# Mutating a minibinder against a bacterial cytokinin riboside 5'-monophosphate phosphoribohydrolase

Target sequence: MAGHKFCVFSSSSDAIDREFFSAALELGMEIALRNGTLVFGGTNVGLMGAVARATQKHGGQVVGVIPDFMRAKGIAYASADELIVTKDMRERKATMEARSDAFIALPGGFGTLEEMIEIITLKQLKQHTKPVVFLDINNFYRPLQRLFEHMITQHFAKEAMRKIYHFANDVPAAFRYIDEYEPPKMDEKWTLSAEMGEINTDRE

Starting binder: RPYDVNYLLQTAKNTAEAHGKRDLKAFLKYPKEFINYMHDEVPGNLTSDGITQLFFAAVDMVEEGKTDEEVKDAIIEYVKSKQ

A model of the two together, with the target as the first chain:
């Protein structure tokens, strides 16, 4: 995993509780100590800015991907080793995905959730095989995990969907999962129906 | 209300030392202490984002060879700006 590119989705809110900032610092440090690259949303505020500062402080590479309308507001992380300015949010997400080997969500709001759900859906559709991890600091993501389990028990998703994502309690656990992660083989017999939660009874 | 700027300075200096020695446990410990002290003991409209940015600035100043007084003045000025 040395030299890998870690995409971190996170909030840019400056009102977040202190415990979440400590997690962002630890995450950035771990990426750097692995000689990794942080790929992130490119802003200098909130958890987003905190993870980038910690990564660079420890000698890691930092790639920011920021849409032009946000850069124009003066919140860009200007000291990034690479700052990619995109024309819109769609290009930003596509660029972050293309530049990354793993996806990690720090606690965040609807934007963070939307980004992670898109990555999960793309993996479900075999558009990538990369690890997808929610960093469940202070049980922030437990309600989401319960919702995912509810979707499965209510048959809106198949049990195989549990293999698409992971909830890690802390930074060491997140990286243990990533280190042990084995991507699906191209010739395996997994199908779109299994990943999309197909209900077979409708296809008699 | 008075707060211990020397404690904050020393925490930044300890962090800079931990960074230079690659002492990972100490590096994670001292930022938490700085952030907690700022939230718990320092008056004003302080956010975790602002405190974290001040922390990195203070550590950078120590590593750049700024004097104790220069670092303390930066902390004091920041706190005043949040009153």
């Amino acid at each position: 995993m040395a030299g890998h590119k870690f995409c971190v989705f996170s909030s840019s809110s400056d009102a977040i509780d202190r415990e979440f900032f400590s997690a962002a610092l630890e995450l950035g440090m771990e990426i750097a100590l692995r000689n990794g690259t942080l790929v992130f949303g490119g802003t200098n505020v909130g958890l987003m800015g905190a993870v980038a500062r910690a990564t660079q402080k420890h000698g890691g590479q930092v790639v920011g991907v920021i849409p032009d309308f946000m850069r124009a507001k003066g919140i860009a992380y200007a000291s990034a080793d690479e700052l990619i300015v995109t024309k819109d949010m769609r290009e930003r997400k596509a660029t972050m995905e293309a530049r990354s080997d793993a996806f990690i969500a720090l606690p965040g709001g609807f934007g963070t959730l939307e980004e992670m759900i898109e990555i999960i859906t793309l993996k479900q559709l075999k558009q990538h095989t990369k690890p997808v991890v929610f960093l469940d600091i202070n049980n922030f993501y437990r309600p989401l995990q319960r919702l995912f389990e509810h979707m499965i028990t209510q048959h809106f998703a198949k049990e195989a969907m549990r293999k698409i994502y992971h909830f890690a309690n802390d930074v060491p656990a997140a990286f243990r999962y990533i280190d042990e992660y084995e991507p699906p083989k191209m010739d395996e017999k997994w199908t779109l129906s299994a990943e999309m939660g197909e209900i077979n009874t409708d296809r008699e | 209300r008075p707060y211990d700027v020397n404690y904050l300075l020393q925490t930044a200096k300890n962090t800079a030392e931990a960074h230079g020695k690659r002492d990972l446990k100490a590096f994670l410990k001292y930022p938490k202490e700085f952030i907690n002290y700022m939230h718990d003991e320092v008056p004003g409209n302080l956010t975790s984002d602002g405190i974290t940015q001040l922390f990195f600035a203070a550590v950078d100043m120590v590593e750049e060879g700024k004097t104790d007084e220069e670092v303390k003045d930066a902390i004091i000025e920041y706190v005043k700006s949040k009153q």

All structures and effects here came from comparing computed models, and nothing was measured.

## Step 1: I35L/D40P

I35L/D40P was predicted to bind much more weakly than the starting design. Binder Asp40 had formed a salt bridge with target Arg18, which Ile35 only grazed. Proline removes that charge and can distort a helix, making it the likelier culprit, but the variant could not be placed reliably enough to check.

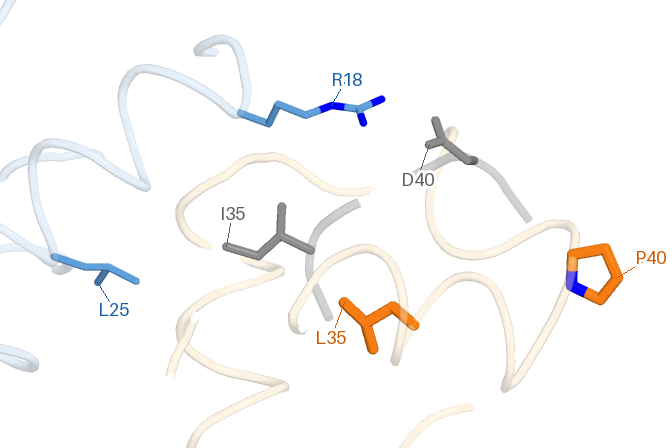
I35L/D40P overlaid on the earlier pose near target Arg18 and Leu25, with old side chains gray, new ones orange and target residues blue. These views use one predicted model apiece and draw its polar contacts as dashes; the discussion ignores those that don't recur across predictions.

## Step 2: L24A/E63K

Weaker binding was predicted for L24A/E63K. Binder Leu24 had rested against target Met29 and Leu33, whereas alanine reached only Leu33. Lys63 gave up the glutamate's salt bridge to target Lys57 and brought a like charge instead. Binder Ser48 also lost a hydrogen bond, so several losses may have contributed.

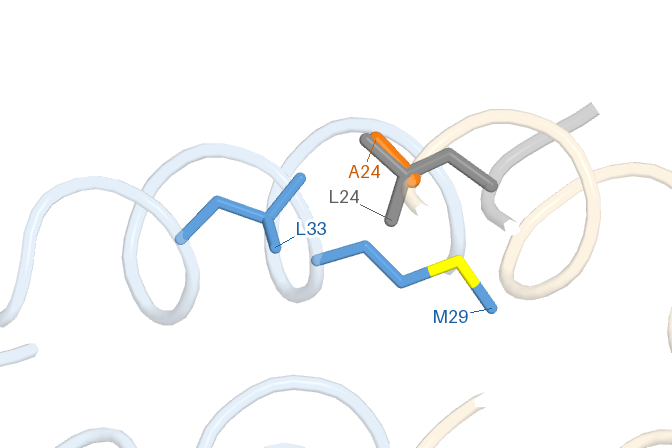
L24A beside target Met29 and Leu33.

## Step 3: L24A/D49E

With L24A/D49E, predicted binding became far weaker. Ala24 hardly reached target Met29 or Leu33. The longer Glu49 kept the aspartate's hydrogen bond to the target Gly46 backbone but lost its salt bridge to target Arg53. This pocket may be sensitive to side-chain length, although the accompanying alanine clouded the comparison.

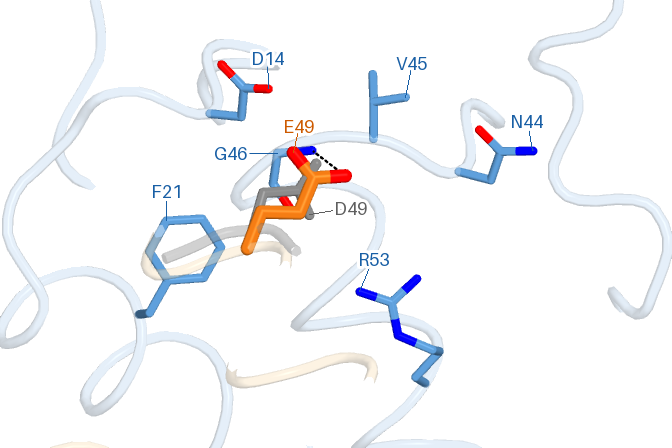
D49E among target Asp14, Phe21, Val45, Gly46 and Arg53.

## Step 4: F27M/P31F

F27M/P31F was predicted to bind much more tightly and became the incumbent. In the binder's second helix, Pro31 had touched only target Leu25, while Phe31 spread across Phe21, Ser22 and Leu25. Met27 kept target His58 but let go of Lys57. Binder Leu24 also gained His58, and Ile35 settled against target Arg18.

The new ring probably drove the gain by covering a largely hydrophobic patch, and removing proline may have helped the helix. Neither mutation was tested alone.

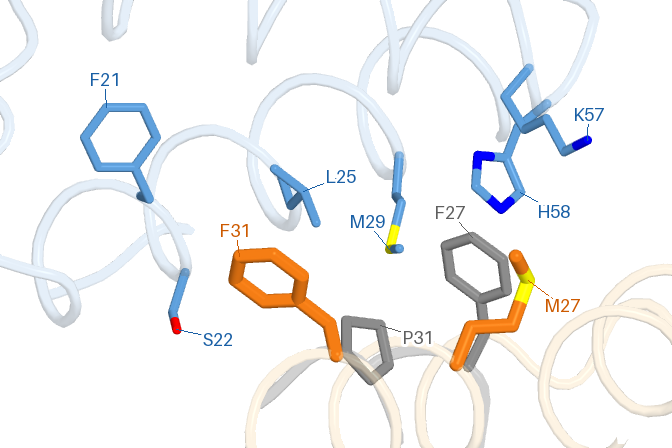
P31F and F27M facing target Phe21, Ser22, Leu25, Met29, Lys57 and His58.

## Step 5: H19V/L28Y

H19V/L28Y bound more weakly than the incumbent in the prediction. Binder His19 had hydrogen-bonded to the backbone of target Lys57, which a valine side chain cannot do. Tyr28 added target Met29 to the leucine's contacts with Ser22 and Glu26, but that apparently did not compensate.

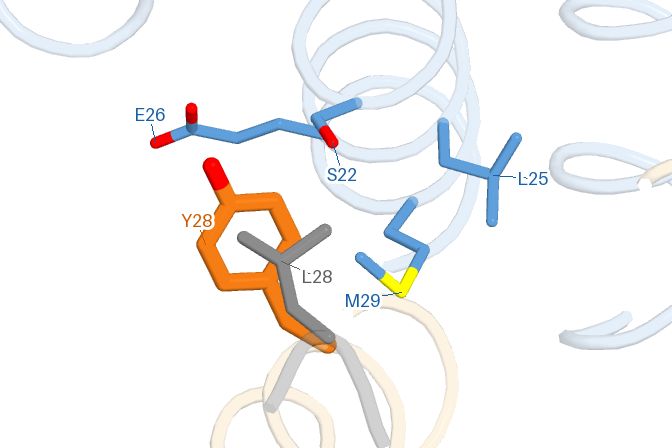
L28Y beside target Ser22, Glu26 and Met29.

## Step 6: L28P/K32I/S48A/E63A

Predicted binding was much weaker for L28P/K32I/S48A/E63A. Binder Ser48 had hydrogen-bonded to the backbone of target Ile16 and Arg18, and alanine lost both bonds. Ala63 dropped the salt bridge to target Lys57. Pro28, an awkward residue for a helix, traded target Ser22 and Glu26 for Met29, while Ile32 nearly lost Ser22. No single cause could be picked out.

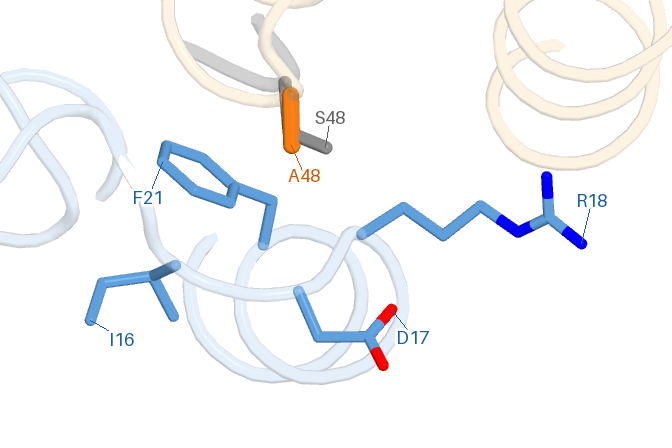
S48A near target Ile16, Arg18 and Phe21.

## Step 7: N36R/T47Y

N36R/T47Y was also expected to bind far more weakly. Binder Asn36 had hydrogen-bonded to target Arg18, whereas Arg36 made little contact, plausibly through charge repulsion. In the binder's loop, Tyr47 picked up target Ala15 where threonine had only brushed Asp14.

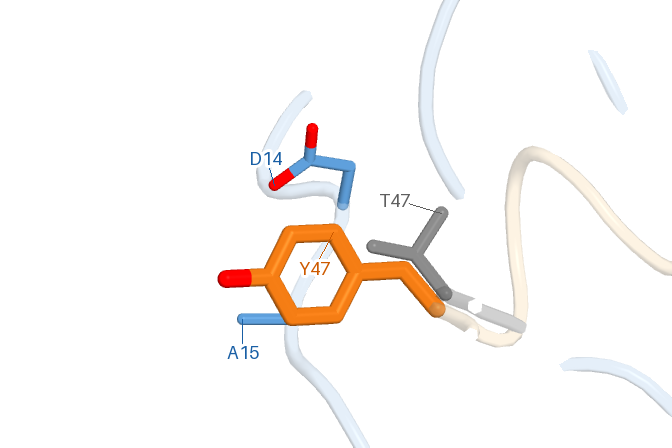
T47Y next to target Asp14 and Ala15.

## Step 8: I35Y/S48Y

For I35Y/S48Y, the model indicated much weaker binding. Tyr35 added target Phe21 to its Arg18 contact, and Tyr48 lay across target Ile16, Asp17, Arg18 and Phe21. However, both of the serine's backbone hydrogen bonds disappeared. Broader contact seemed a poor substitute for a small, well-placed hydroxyl.

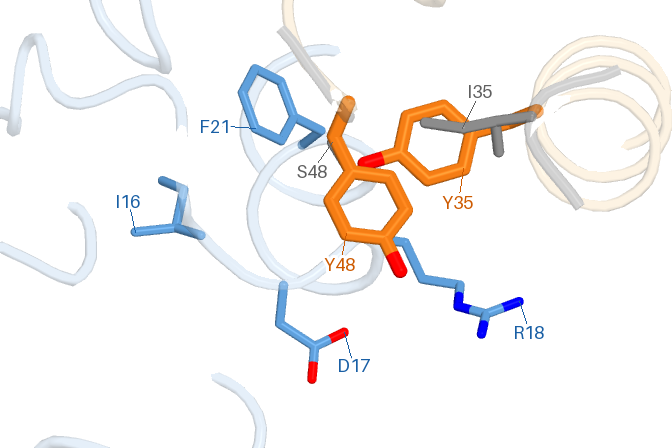
S48Y and I35Y around target Ile16, Asp17, Arg18 and Phe21.

## Step 9: S48Q/D60E

S48Q/D60E left predicted binding far weaker, with no trustworthy placement on the target. Glutamine may be too long to reproduce binder Ser48's backbone hydrogen bonds. Glu60 kept the charge that Asp60 had paired with target Lys57, but whether that bridge survived was unknown.

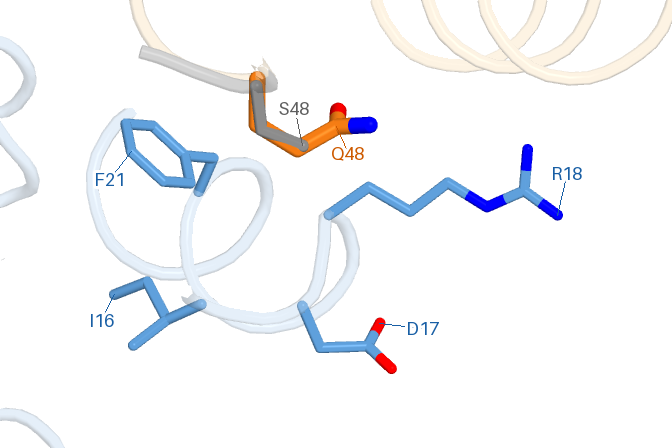
S48Q near target Ile16, Arg18 and Phe21.

## Step 10: L28V/T52N/Q53F/F56Y

Together, L28V/T52N/Q53F/F56Y were predicted to bind much more weakly. Binder Val28 lost target Ser22, and Leu24 lost His58. Phe53 gave up the glutamine's hydrogen bond to target Arg53, though Asn52 supplied another and reached target Ala50. Tyr56 kept all the phenylalanine's partners. Partly burying its hydroxyl might have been costly, but the contacts did not explain so large a drop.

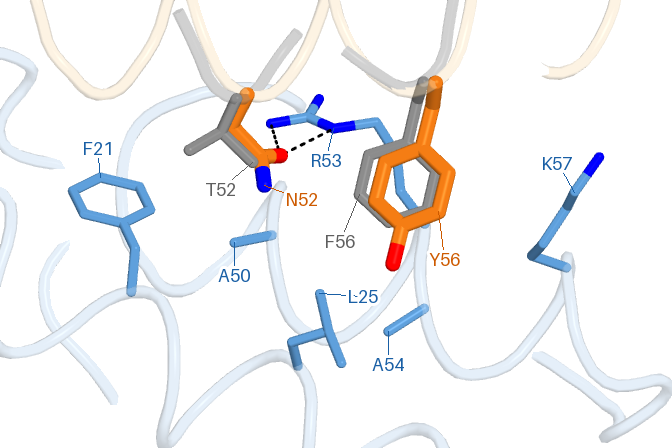
F56Y and T52N facing target Phe21, Leu25, Ala50, Arg53, Ala54 and Lys57.

## Step 11: L24I/E63D

Predicted binding was essentially unchanged by L24I/E63D, and the incumbent stayed. Binder Ile24 met target Met29, Leu33 and His58 just as leucine had, and Asp63 preserved the salt bridge to target Lys57. Both positions seemed to tolerate a new shape with the same chemistry.

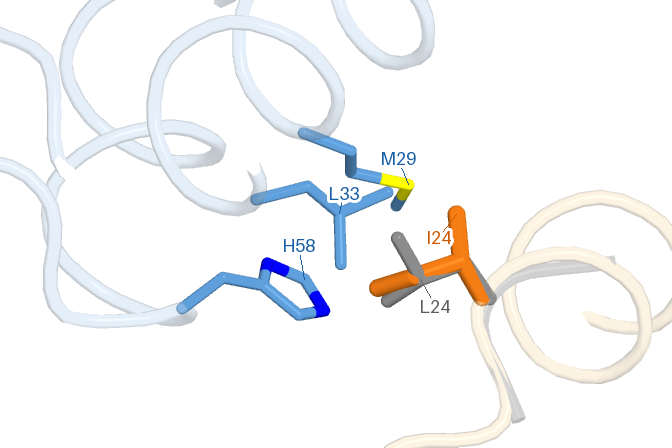
L24I against target Met29, Leu33 and His58.

## Step 12: N36Y/F56L

N36Y/F56L made computed binding much weaker. Phe56, in the binder's third helix, had spanned target Leu25, Arg53, Ala54 and Lys57, but leucine reached only Arg53. Tyr36 touched target Arg18 without the asparagine's hydrogen bond, and binder His19 lost its bond to the Lys57 backbone. A few new contacts elsewhere apparently could not offset these losses.

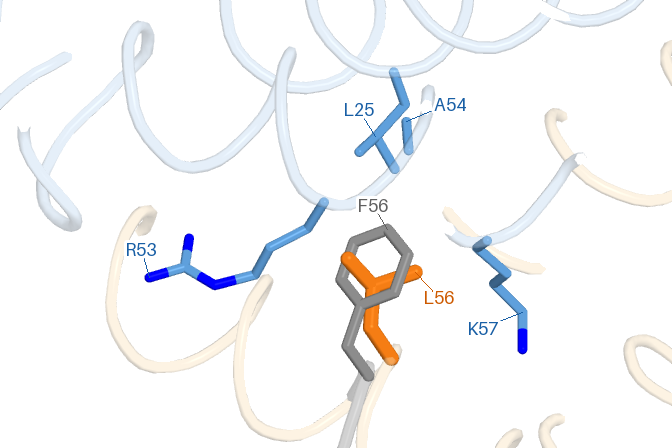
F56L facing target Leu25, Arg53, Ala54 and Lys57.

## Step 13: L24I/I35A/D49Y/F56Y

The prediction for L24I/I35A/D49Y/F56Y was far weaker binding. Binder Ala35 largely withdrew from target Arg18. Tyr49 kept the aspartate's neighbours but moved its hydrogen bond from the backbone of target Gly46 to that of Asn44. Tyr56 again retained its partners, while Ile24 lost target His58. Since L24I had been tolerated in step 11, the other three mutations were more suspect.

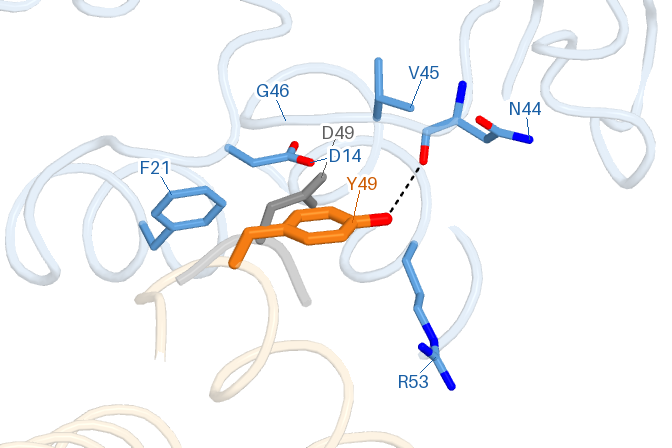
D49Y among target Asp14, Phe21, Asn44, Val45 and Gly46.

## Step 14: D49A/D60R

D49A/D60R was modelled as binding much more weakly. Binder Ala49 still touched target Asp14 and Phe21 but lost Val45 and Gly46, including the backbone hydrogen bond. Arg60 broke the salt bridge with target Lys57. As in step 2, a positive charge near that lysine probably hurt.

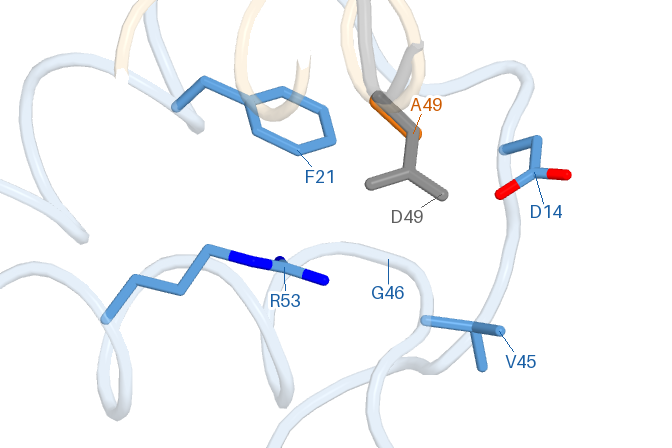
D49A near target Asp14, Phe21, Val45 and Gly46.

## Step 15: L24V/M27F/H39L/Q53R

L24V/M27F/H39L/Q53R was predicted to bind more tightly and became the incumbent, carrying Phe31 forward. The restored binder Phe27 touched target Met29, Lys57 and His58, where methionine had reached only His58. Val24 lost His58 but held Met29 and Leu33, and Leu39 lay against target Arg18 as histidine had.

Binder Arg53 lost the glutamine's hydrogen bond to target Arg53 and formed one with the target Asn44 backbone, despite bringing the two arginines close. That bond and the wider aromatic contact were plausible sources of the gain, though neither was isolated.

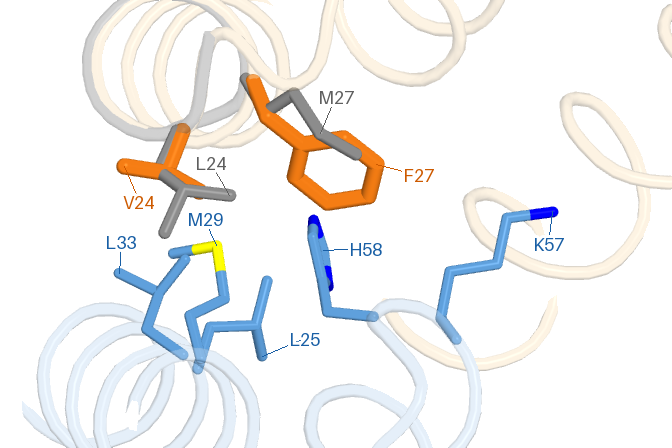
L24V and M27F facing target Met29, Leu33, Lys57 and His58.

## Step 16: H19E/N36Y/L39Y/D49Y

Much weaker binding was predicted for H19E/N36Y/L39Y/D49Y, and its position on the target was too uncertain to read contacts. Binder His19, Asn36 and Asp49 had hydrogen-bonded to target Lys57, Arg18 and Gly46 respectively. Replacing all three may have removed too many anchors, and two new tyrosines may have crowded Arg18.

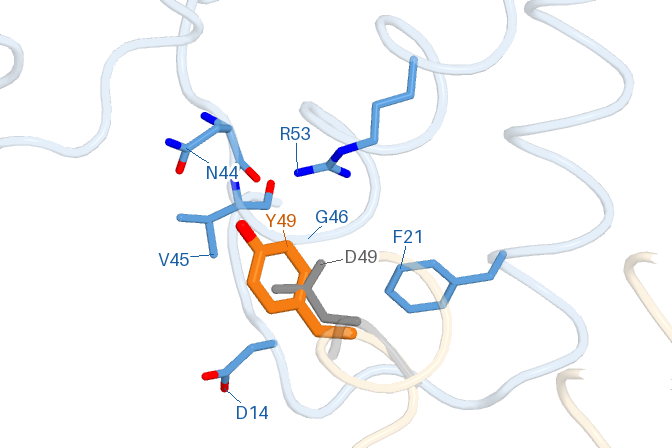
D49Y overlaid on the earlier pose near target Asp14, Phe21, Asn44 and Gly46.

## What the predictions favor

The best design came from step 15 and differed from the start by L24V/P31F/H39L/Q53R. It had a confidently modelled interface and was predicted to bind much more tightly than the starting binder.

Final binder: RPYDVNYLLQTAKNTAEAHGKRDVKAFLKYFKEFINYMLDEVPGNLTSDGITRLFFAAVDMVEEGKTDEEVKDAIIEYVKSKQ

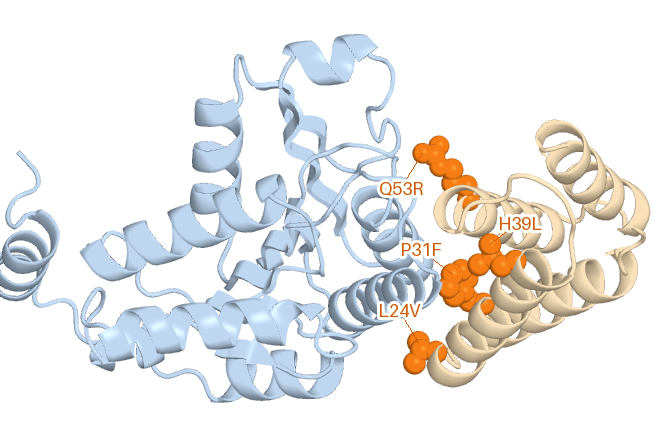
The whole final complex, with the target pale blue, the binder pale orange and side chains that differ from the start as orange spheres.

Most mutations were tested only in combination, so these preferences are inferences. The predictions favored hydrophobic cover along the target's helices: binder Phe31 over Phe21 and Leu25, Phe56 between Leu25 and Ala54, and Phe27 near Met29 and His58. Binder position 24 accepted leucine, isoleucine or valine against target Met29 and Leu33.

Around that core, the models favored hydrogen bonds to the target backbone, from binder Ser48 to Ile16 and Arg18, Asp49 to Gly46, Arg53 to Asn44, and His19 to Lys57. Target Arg18 was best served by binder Asn36 and Asp40, with Ile35 and Leu39 alongside, and target Lys57 by acidic residues at binder positions 60 and 63.

The predictions argued against new prolines in the binder's second helix, positive charges at 36, 60 or 63, alanine at 24, and replacing Ser48, Asp49 or Phe56. Extra bulk was a poor trade wherever it cost a backbone hydrogen bond.